The target is bis(5'-nucleosyl)-tetraphosphatase (symmetrical) from Eubacteriales, possibly a single domain of it.

Target sequence: MNVAEACYDLAERFDADKKRCYLAGLLHDIMKEDLPESQRQMTIDSGMAPDPAEIDTPALWHAVAGAAFVRDKLGITDEEILAGIRFHTIGCAKMTKLEKIVYLGDMISAERSYKDVDKFRKICRDDLDKAMSVALIYNIGDVCKKCGYLPRYTFEAYNYYLKYNKNKESL

Starting minibinder sequence: MDYEKRRAFIILLALYILEFDDDDDDVNFDYEPAKKQWEEIAEENGGGDEIEEEAKKIYRRYLRRLSR

Predicted structure:
Amino acid sequence: MNVAEACYDLAERFDADKKRCYLAGLLHDIMKEDLPESQRQMTIDSGMAPDPAEIDTPALWHAVAGAAFVRDKLGITDEEILAGIRFHTIGCAKMTKLEKIVYLGDMISAERSYKDVDKFRKICRDDLDKAMSVALIYNIGDVCKKCGYLPRYTFEAYNYYLKYNKNKESL
Amino acid sequence: MDYEKRRAFIILLALYILEFDDDDDDVNFDYEPAKKQWEEIAEENGGGDEIEEEAKKIYRRYLRRLSR
Repeated sequence: MNVAEACYDLAERFDADKKRCYLAGLLHDIMKEDLPESQRQMTIDSGMAPDPAEIDTPALWHAVAGAAFVRDKLGITDEEILAGIRFHTIGCAKMTKLEKIVYLGDMISAERSYKDVDKFRKICRDDLDKAMSVALIYNIGDVCKKCGYLPRYTFEAYNYYLKYNKNKESL
Repeated sequence: MDYEKRRAFIILLALYILEFDDDDDDVNFDYEPAKKQWEEIAEENGGGDEIEEEAKKIYRRYLRRLSR
């Protein structure tokens, strides 16, 4: 709910489809509490080109499994909503406005309290593409500090969005 | 809220947002098979009167935002 509200707020600010953004935010973690092995198998069988790093990283399974569930069990065929859920953890290059809103909404929802979250909320309200670059820098830094696998999609997103962050701002 | 009932809540709220209800929409059920399927999934996840009322409460809040 807090993520859906954050997605609605961003959609309103950037003149995006508020209904679709709210819906994608509402659905984004629908599979998160399912059995991990079920999430893993749904990820493998998704047809959504999961990266090897995704298959080996349990924390990433719910995004792919969630998109597959929404497509297959709920019958939603809206490719932007599906992609918004699919990529909300790792990002990808050339995301649509809705897809960026879901990614960023998950990071700035009302319950979030990490250091500099209010500074980041301001960036998100000012410029979605710059916000993507700032978010990816933060998330890639965290992956590296934890010695985690870095998905190829995330690397490509970082390179794509860096040009929108000319001052190279980071949190 | 129970984590098992959270999925039921999410599904019911999504259903209401997609306007499967019968407010001013006289096109009655291009989505009727989907509505039935979603209600069955919600019931399997512990959906019931309490969860439905919670989802309707949030849906009314959403409607107020949309109209403002």

All structures and binding effects described here come from computation, not from experiment.

## Candidate 1

Changing binder tyrosine 3 to asparagine, glutamate 19 to proline and leucine 66 to valine leaves predicted binding about the same. Asn3, in the first helix, stays against target Glu33 and adds a hydrogen bond to target Asp34. Meanwhile, the binder's second helix loses its hydrogen bonds to the backbone of target Lys73 and Leu74, which may offset that gain. The starting design remains the reference.

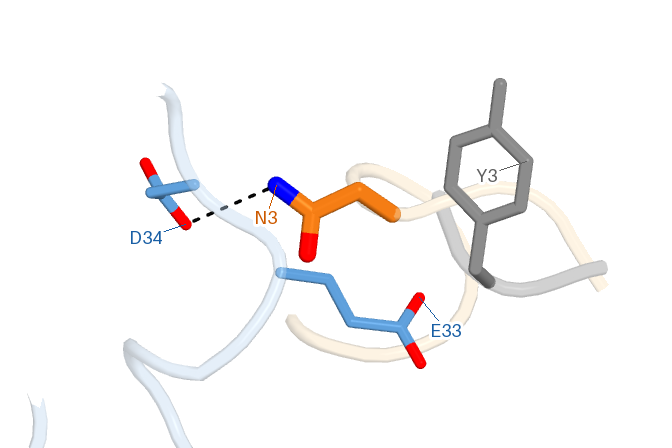
Tyrosine 3 to asparagine beside target Glu33 and Asp34, with the old side chain gray, the new one orange and target residues blue. These views use one predicted model apiece and draw its polar contacts as dashes; a bond that most other predictions lack is treated as absent in the text.

## Candidate 2

Isoleucine 10 to valine, isoleucine 17 to arginine and tryptophan 38 to valine make a far poorer predicted binder. In the first helix, the shorter Val10 no longer reaches target Leu27, and Arg17 loses contact with target Lys19, whose positive charge it shares. In the second, Val38 gives up the tryptophan's hold on target Leu74 and Ile76. Lost hydrophobic contact is a plausible cause.

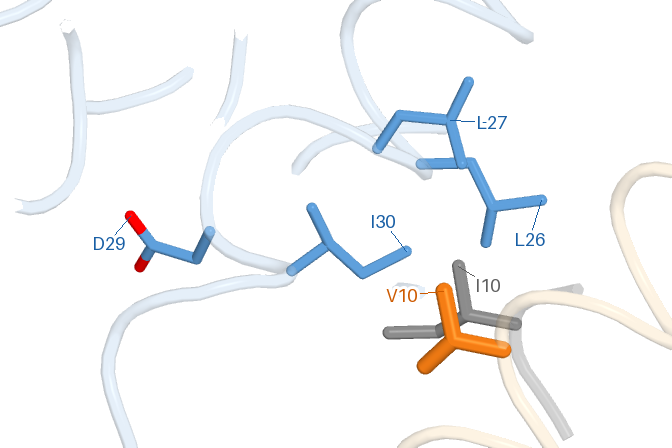
Isoleucine 10 to valine, with target Leu26, Leu27 and Ile30.

## Candidate 3

With phenylalanine 9 to leucine, alanine 14 to glycine and arginine 65 to lysine, no real change in binding is expected. Leu9 still covers target Met1, and Gly14, like the alanine, only grazes the target. Lys65, in the third helix, keeps the salt bridge to target Asp9 but not the one to Glu5.

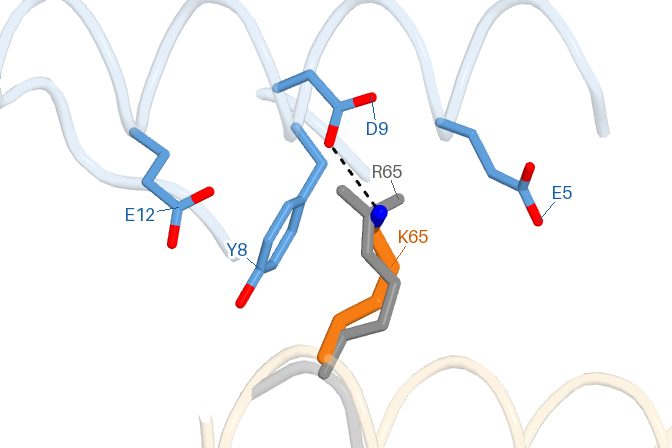
Arginine 65 to lysine, with target Glu5, Tyr8 and Asp9.

## Candidate 4

Phenylalanine 9 to alanine, tryptophan 38 to phenylalanine and arginine 65 to valine are together predicted to weaken binding. Ala9 falls short of target Met1, and Phe38 makes no lasting contact. Val65 rests against target Glu5 and Tyr8 but has no charge to pair with Glu5 or Asp9. All three binder helices lose something, and the cost may be cumulative.

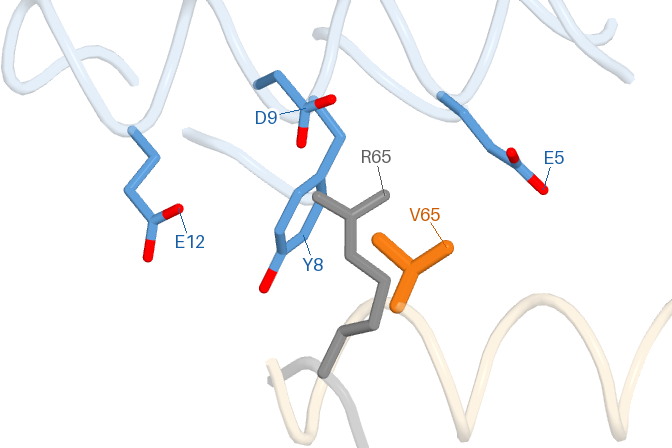
Arginine 65 to valine, with target Glu5, Tyr8 and Asp9.

## Candidate 5

Arginine 7 to isoleucine, isoleucine 10 to valine and leucine 66 to isoleucine give much the same predicted binding as the reference. Ile7 stays against target Ile30 but cannot form the salt bridge to Asp34, while binder Arg6 picks one up with target Glu33. Val10 again loses target Leu27. Its tolerance here suggests that the substitutions at 17 and 38 mattered more in candidate 2.

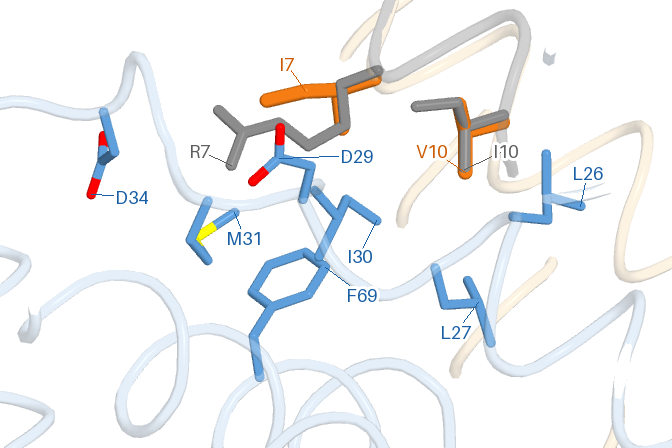
Isoleucine 10 to valine and arginine 7 to isoleucine, with target Leu26, Leu27, Ile30 and Asp34.

## Candidate 6

Tyrosine 3 to serine, glutamine 37 to threonine and isoleucine 58 to glycine produce a better predicted binder. Thr37 keeps the hydrogen bond to the backbone of target Lys73, and its methyl-bearing side chain also nestles against Lys73 and Leu74. Ser3 still meets target Glu33, while Gly58 all but releases target Met1.

Binder Trp38 loses its target contacts, but Ile11 reaches target Phe69 and Asp21 hydrogen-bonds to target Lys19. The binder may simply seat better, though no single substitution can be credited. All three carry forward into the new reference.

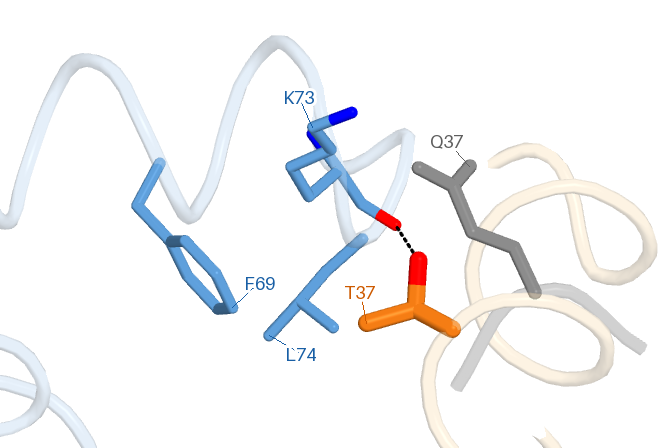
Glutamine 37 to threonine, with target Phe69, Lys73 and Leu74, and the old binder overlaid on the new pose.

## Candidate 7

Asparagine 28 to histidine, aspartate 30 to threonine and leucine 66 to phenylalanine are expected to hurt. In the loop after the binder's first helix, His28 and Thr30 keep backbone hydrogen bonds to target Thr77 and Gly75, but the link to target Asp78 goes. Phe66 spreads onto target Tyr22, while nearby binder Arg68 loses its salt bridge to target Asp9. Either region could be responsible.

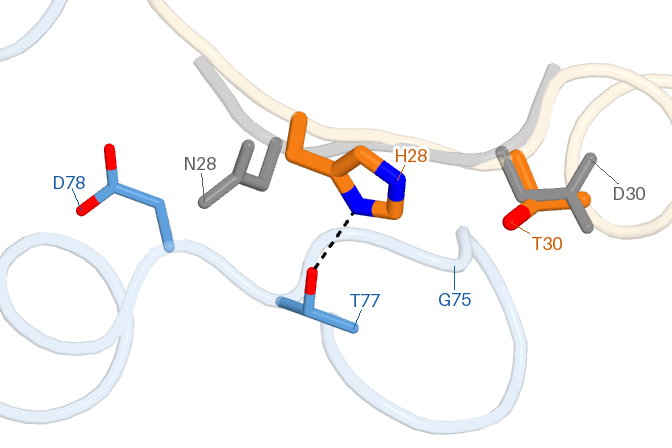
Asparagine 28 to histidine and aspartate 30 to threonine, with target Gly75, Thr77 and Asp78.

## Candidate 8

The design with valine 27 to tyrosine, aspartate 30 to tyrosine and leucine 66 to aspartate is expected to be a weaker binder. Tyr27 loses the valine's contact with target Arg20, and Tyr30 trades its backbone partner, target Gly75, for Thr77. The bulky rings appear to shift the loop along the target. Asp66 gains a hydrogen bond to target Tyr8, apparently too little to compensate.

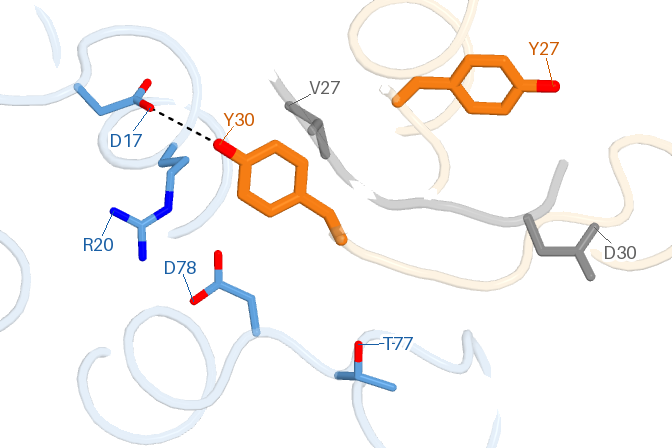
Aspartate 30 to tyrosine and valine 27 to tyrosine, with target Arg20, Thr77 and Asp78, and the old binder overlaid on the new pose.

## Candidate 9

Proline 33 to lysine, alanine 34 to phenylalanine and leucine 66 to alanine are predicted to strengthen binding. In the second helix, Lys33 lies along target Lys73, which the proline only brushed, presumably using its hydrocarbon stem. Phe34 offers target Leu74 a broader hydrophobic face than alanine did. Ala66 nearly lets go of target Tyr8, so closer packing of the second helix is the likelier explanation. This candidate becomes the reference, with all three substitutions kept.

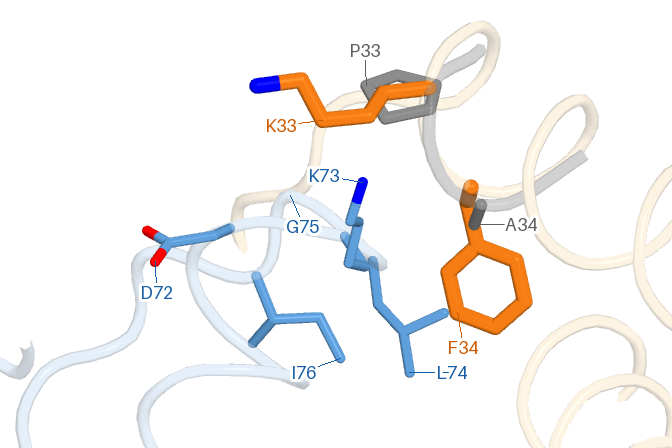
Alanine 34 to phenylalanine and proline 33 to lysine, with target Lys73, Leu74 and Gly75.

## Candidate 10

Predicted binding holds steady with arginine 7 to lysine, isoleucine 10 to threonine and aspartate 24 to serine. Lys7 preserves the salt bridge to target Asp34 and also touches Phe69. Thr10, branched like isoleucine, still meets target Leu26 and Ile30. Ser24, in the loop, makes only glancing contact.

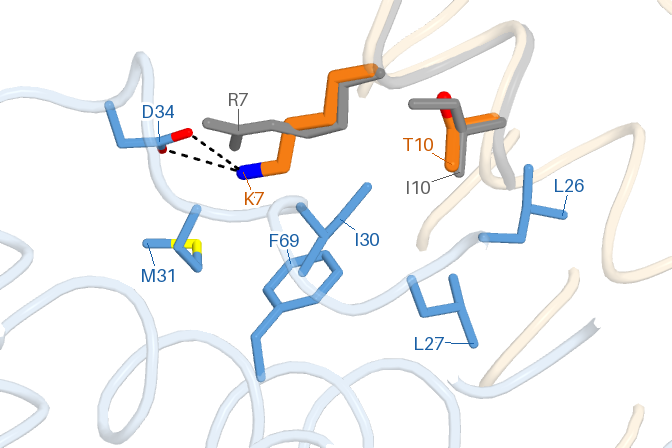
Arginine 7 to lysine and isoleucine 10 to threonine, with target Leu26, Ile30, Asp34 and Phe69.

## Candidate 11

Arginine 7 to lysine and isoleucine 10 to threonine, now with aspartate 26 to glutamate, are expected neither to help nor to hurt. Lys7 and Thr10 repeat their contacts from candidate 10, and binder residue 26 stays clear of the target as either acid. The first helix seems to accept both substitutions without profiting.

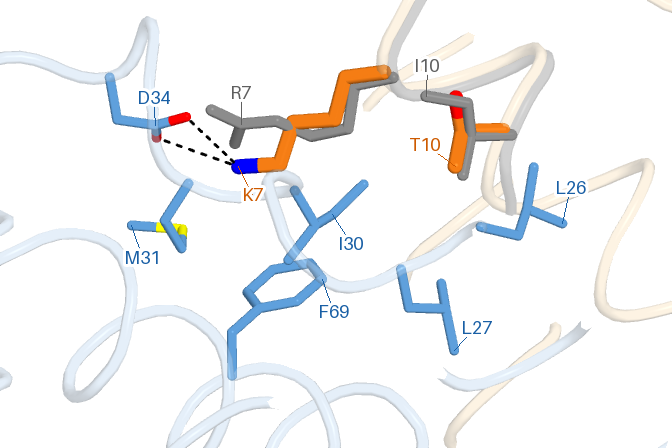
Arginine 7 to lysine and isoleucine 10 to threonine, near target Ile30, Asp34 and Phe69.

## Candidate 12

Alanine 14 to tyrosine, isoleucine 41 to methionine and alanine 66 to methionine are expected to hurt badly. Tyr14 reaches target Leu23, Leu27 and Ile76, and Met66 meets target Tyr8, while Met41 has no lasting partner. Despite the added contact, the binder's loop loses its hold on target Lys19 and Arg20. A large ring in alanine's small space may wedge the proteins apart.

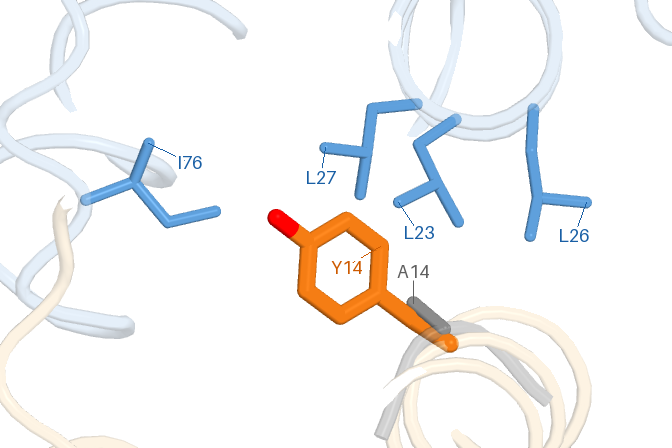
Alanine 14 to tyrosine, with target Leu23, Leu27 and Ile76.

## Candidate 13

A poorer predicted binder results from phenylalanine 9 to tyrosine, phenylalanine 29 to lysine and aspartate 30 to glutamate. Lys29 abandons target Ile76, a hydrophobic partner ill suited to a charged group, and Glu30 loses the backbone hydrogen bond to target Gly75. Tyr9 only skims target Met1. The loop also leaves target Lys19 and Arg20, suggesting that much of it has lifted away.

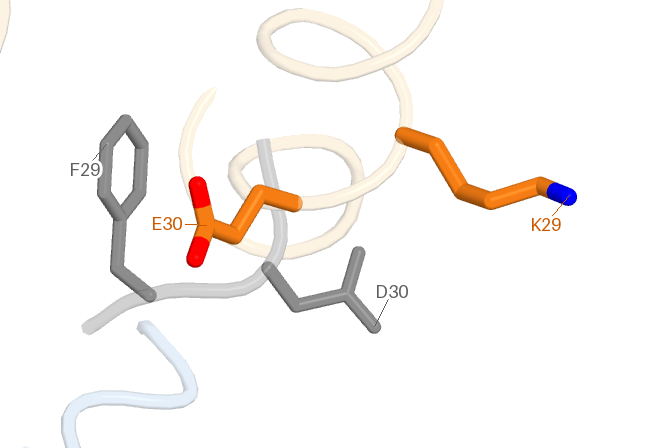
Phenylalanine 29 to lysine and aspartate 30 to glutamate, with the old binder overlaid on the new pose and no target residue near enough to draw.

## Candidate 14

Isoleucine 17 to valine, phenylalanine 29 to methionine and arginine 65 to leucine make little difference to predicted binding. Val17 keeps target Lys19, Tyr22 and Leu23, and Met29 keeps target Ile76, so similar hydrophobic side chains seem to serve. Leu65 forfeits the salt bridges to target Glu5 and Asp9 but adds contact with Tyr22, perhaps an even trade.

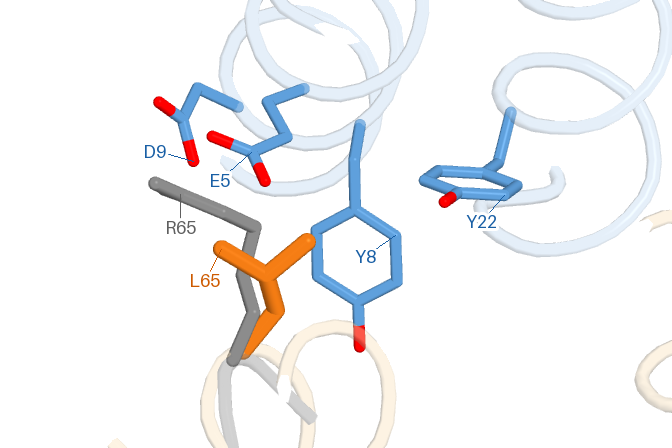
Arginine 65 to leucine, with target Glu5, Tyr8, Asp9 and Tyr22.

## Candidate 15

After phenylalanine 29 to tyrosine, lysine 33 to methionine and phenylalanine 34 to tyrosine, predicted binding is essentially unchanged. The rings at 29 and 34 still meet target Ile76 and Leu74 respectively. Met33 lies along target Lys73 as the lysine did, which suggests that this contact depends on a long side chain more than on charge.

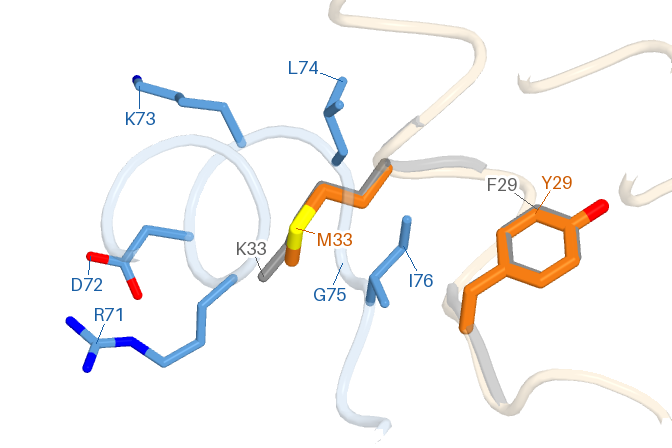
Lysine 33 to methionine and phenylalanine 29 to tyrosine, with target Lys73 and Ile76.

## Candidate 16

Leucine 13 to phenylalanine, isoleucine 17 to tyrosine and aspartate 24 to asparagine are predicted to weaken binding sharply. Phe13 adds contacts with target Met1 and Tyr22, Tyr17 hydrogen-bonds to the backbone of target Lys19, and Asn24 stays off the target. Yet binder Asp21 loses its hydrogen bond to target Lys19, and binder Val27 leaves target Arg20. As in candidate 12, extra bulk on the first helix may displace the loop.

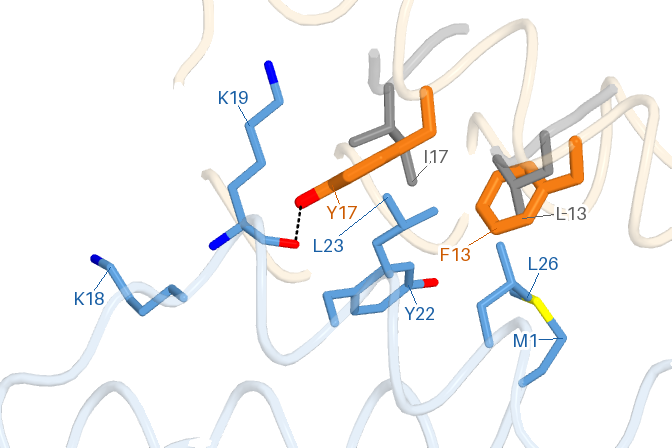
Isoleucine 17 to tyrosine and leucine 13 to phenylalanine, with target Met1, Lys19, Tyr22 and Leu26.

## Candidate 17

Phenylalanine 9 to leucine, isoleucine 10 to methionine and aspartate 24 to glutamate yield a comparable predicted binder. Leu9 leaves target Met1, but Met10 takes over that contact while giving up target Ile30. Glu24 forms a salt bridge with target Lys18 but also approaches the like charge of Asp17. These gains and losses appear to cancel.

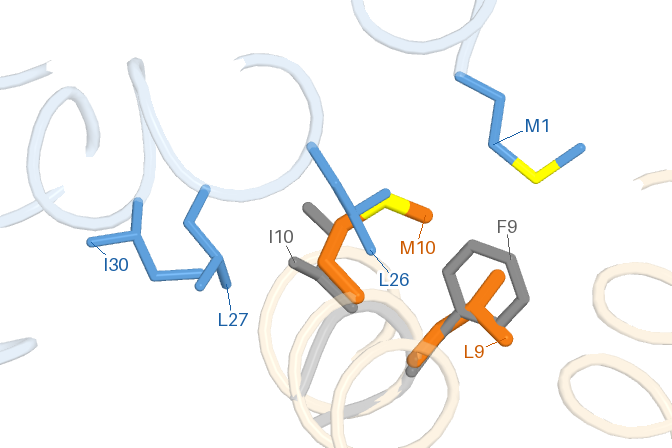
Isoleucine 10 to methionine and phenylalanine 9 to leucine, with target Met1, Leu26 and Ile30.

## Candidate 18

Leucine 13 to glutamine, aspartate 24 to threonine and asparagine 28 to aspartate give a design expected to bind more weakly. Gln13 still touches target Leu26, Thr24 hardly meets the target, and Asp28 keeps the backbone hydrogen bond to target Thr77. Binder Phe9 loses target Met1, but the contacts explain little. Placing a polar amide against Leu26, or a negative charge near target Asp78, might be costly.

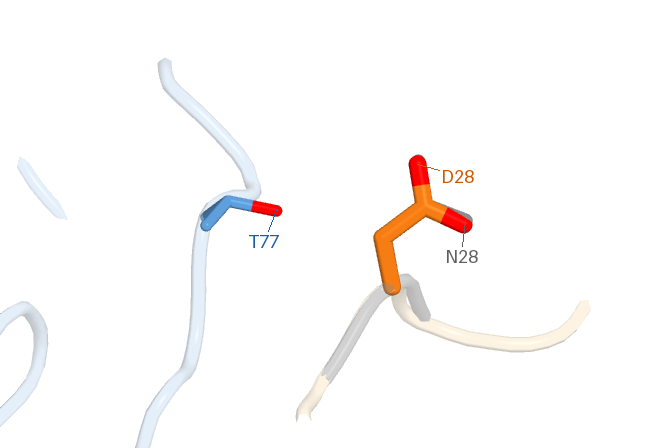
Asparagine 28 to aspartate, with target Thr77.

## The final design

Candidate 9 is the best overall, and a far better predicted binder than the starting design, with a confidently modelled interface. It carries Ser3, Lys33, Phe34, Thr37, Gly58 and Ala66.

Final sequence: MDSEKRRAFIILLALYILEFDDDDDDVNFDYEKFKKTWEEIAEENGGGDEIEEEAKKGYRRYLRRASR

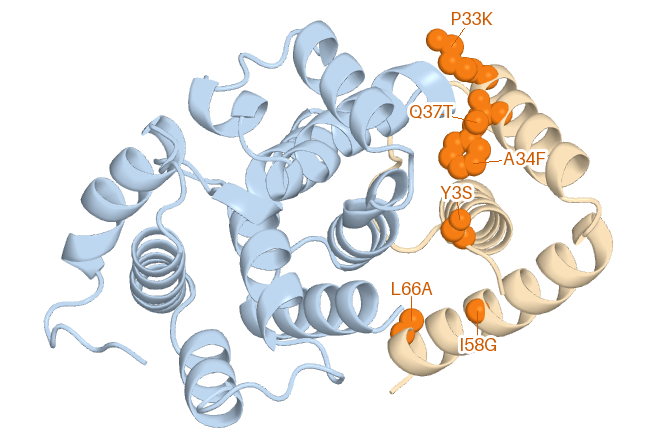
The final complex, with the target pale blue, the binder pale orange and side chains that differ from the start as orange spheres.

## What this target wants

Substitutions were always tested in groups, so the preferences at single positions are inferences. The predictions favor a first helix that lays moderately sized hydrophobic side chains, at binder positions 10, 11, 13, 17 and 18, against target Tyr22, Leu23, Leu26, Ile30 and Phe69. Position 10 is forgiving, and position 14 does well with a small residue.

They also favor a loop whose backbone pairs with target Gly75 and Thr77, with a hydrophobic or aromatic residue at binder position 29 against target Ile76. On the second helix, a long side chain at 33, an aromatic ring at 34 and threonine at 37 suit target Lys73 and Leu74.

At the edges, binder Arg7 pairs with target Asp34, and binder Arg61, Arg65 and Arg68 with the acidic run of target Glu5, Asp9 and Glu12, while binder Tyr62 covers target Tyr8 and Tyr22. The charges at 7 and 65 appear replaceable when other contacts compensate, and alanine suffices at 66.

The predictions disfavor designs with large rings at binder positions 13, 14 or 17, polar or charged replacements at 13, 17 or 29, or changes that unseat the loop. Added contacts alone do not make a better predicted binder, and the fit of the helices and loop together seems to matter more.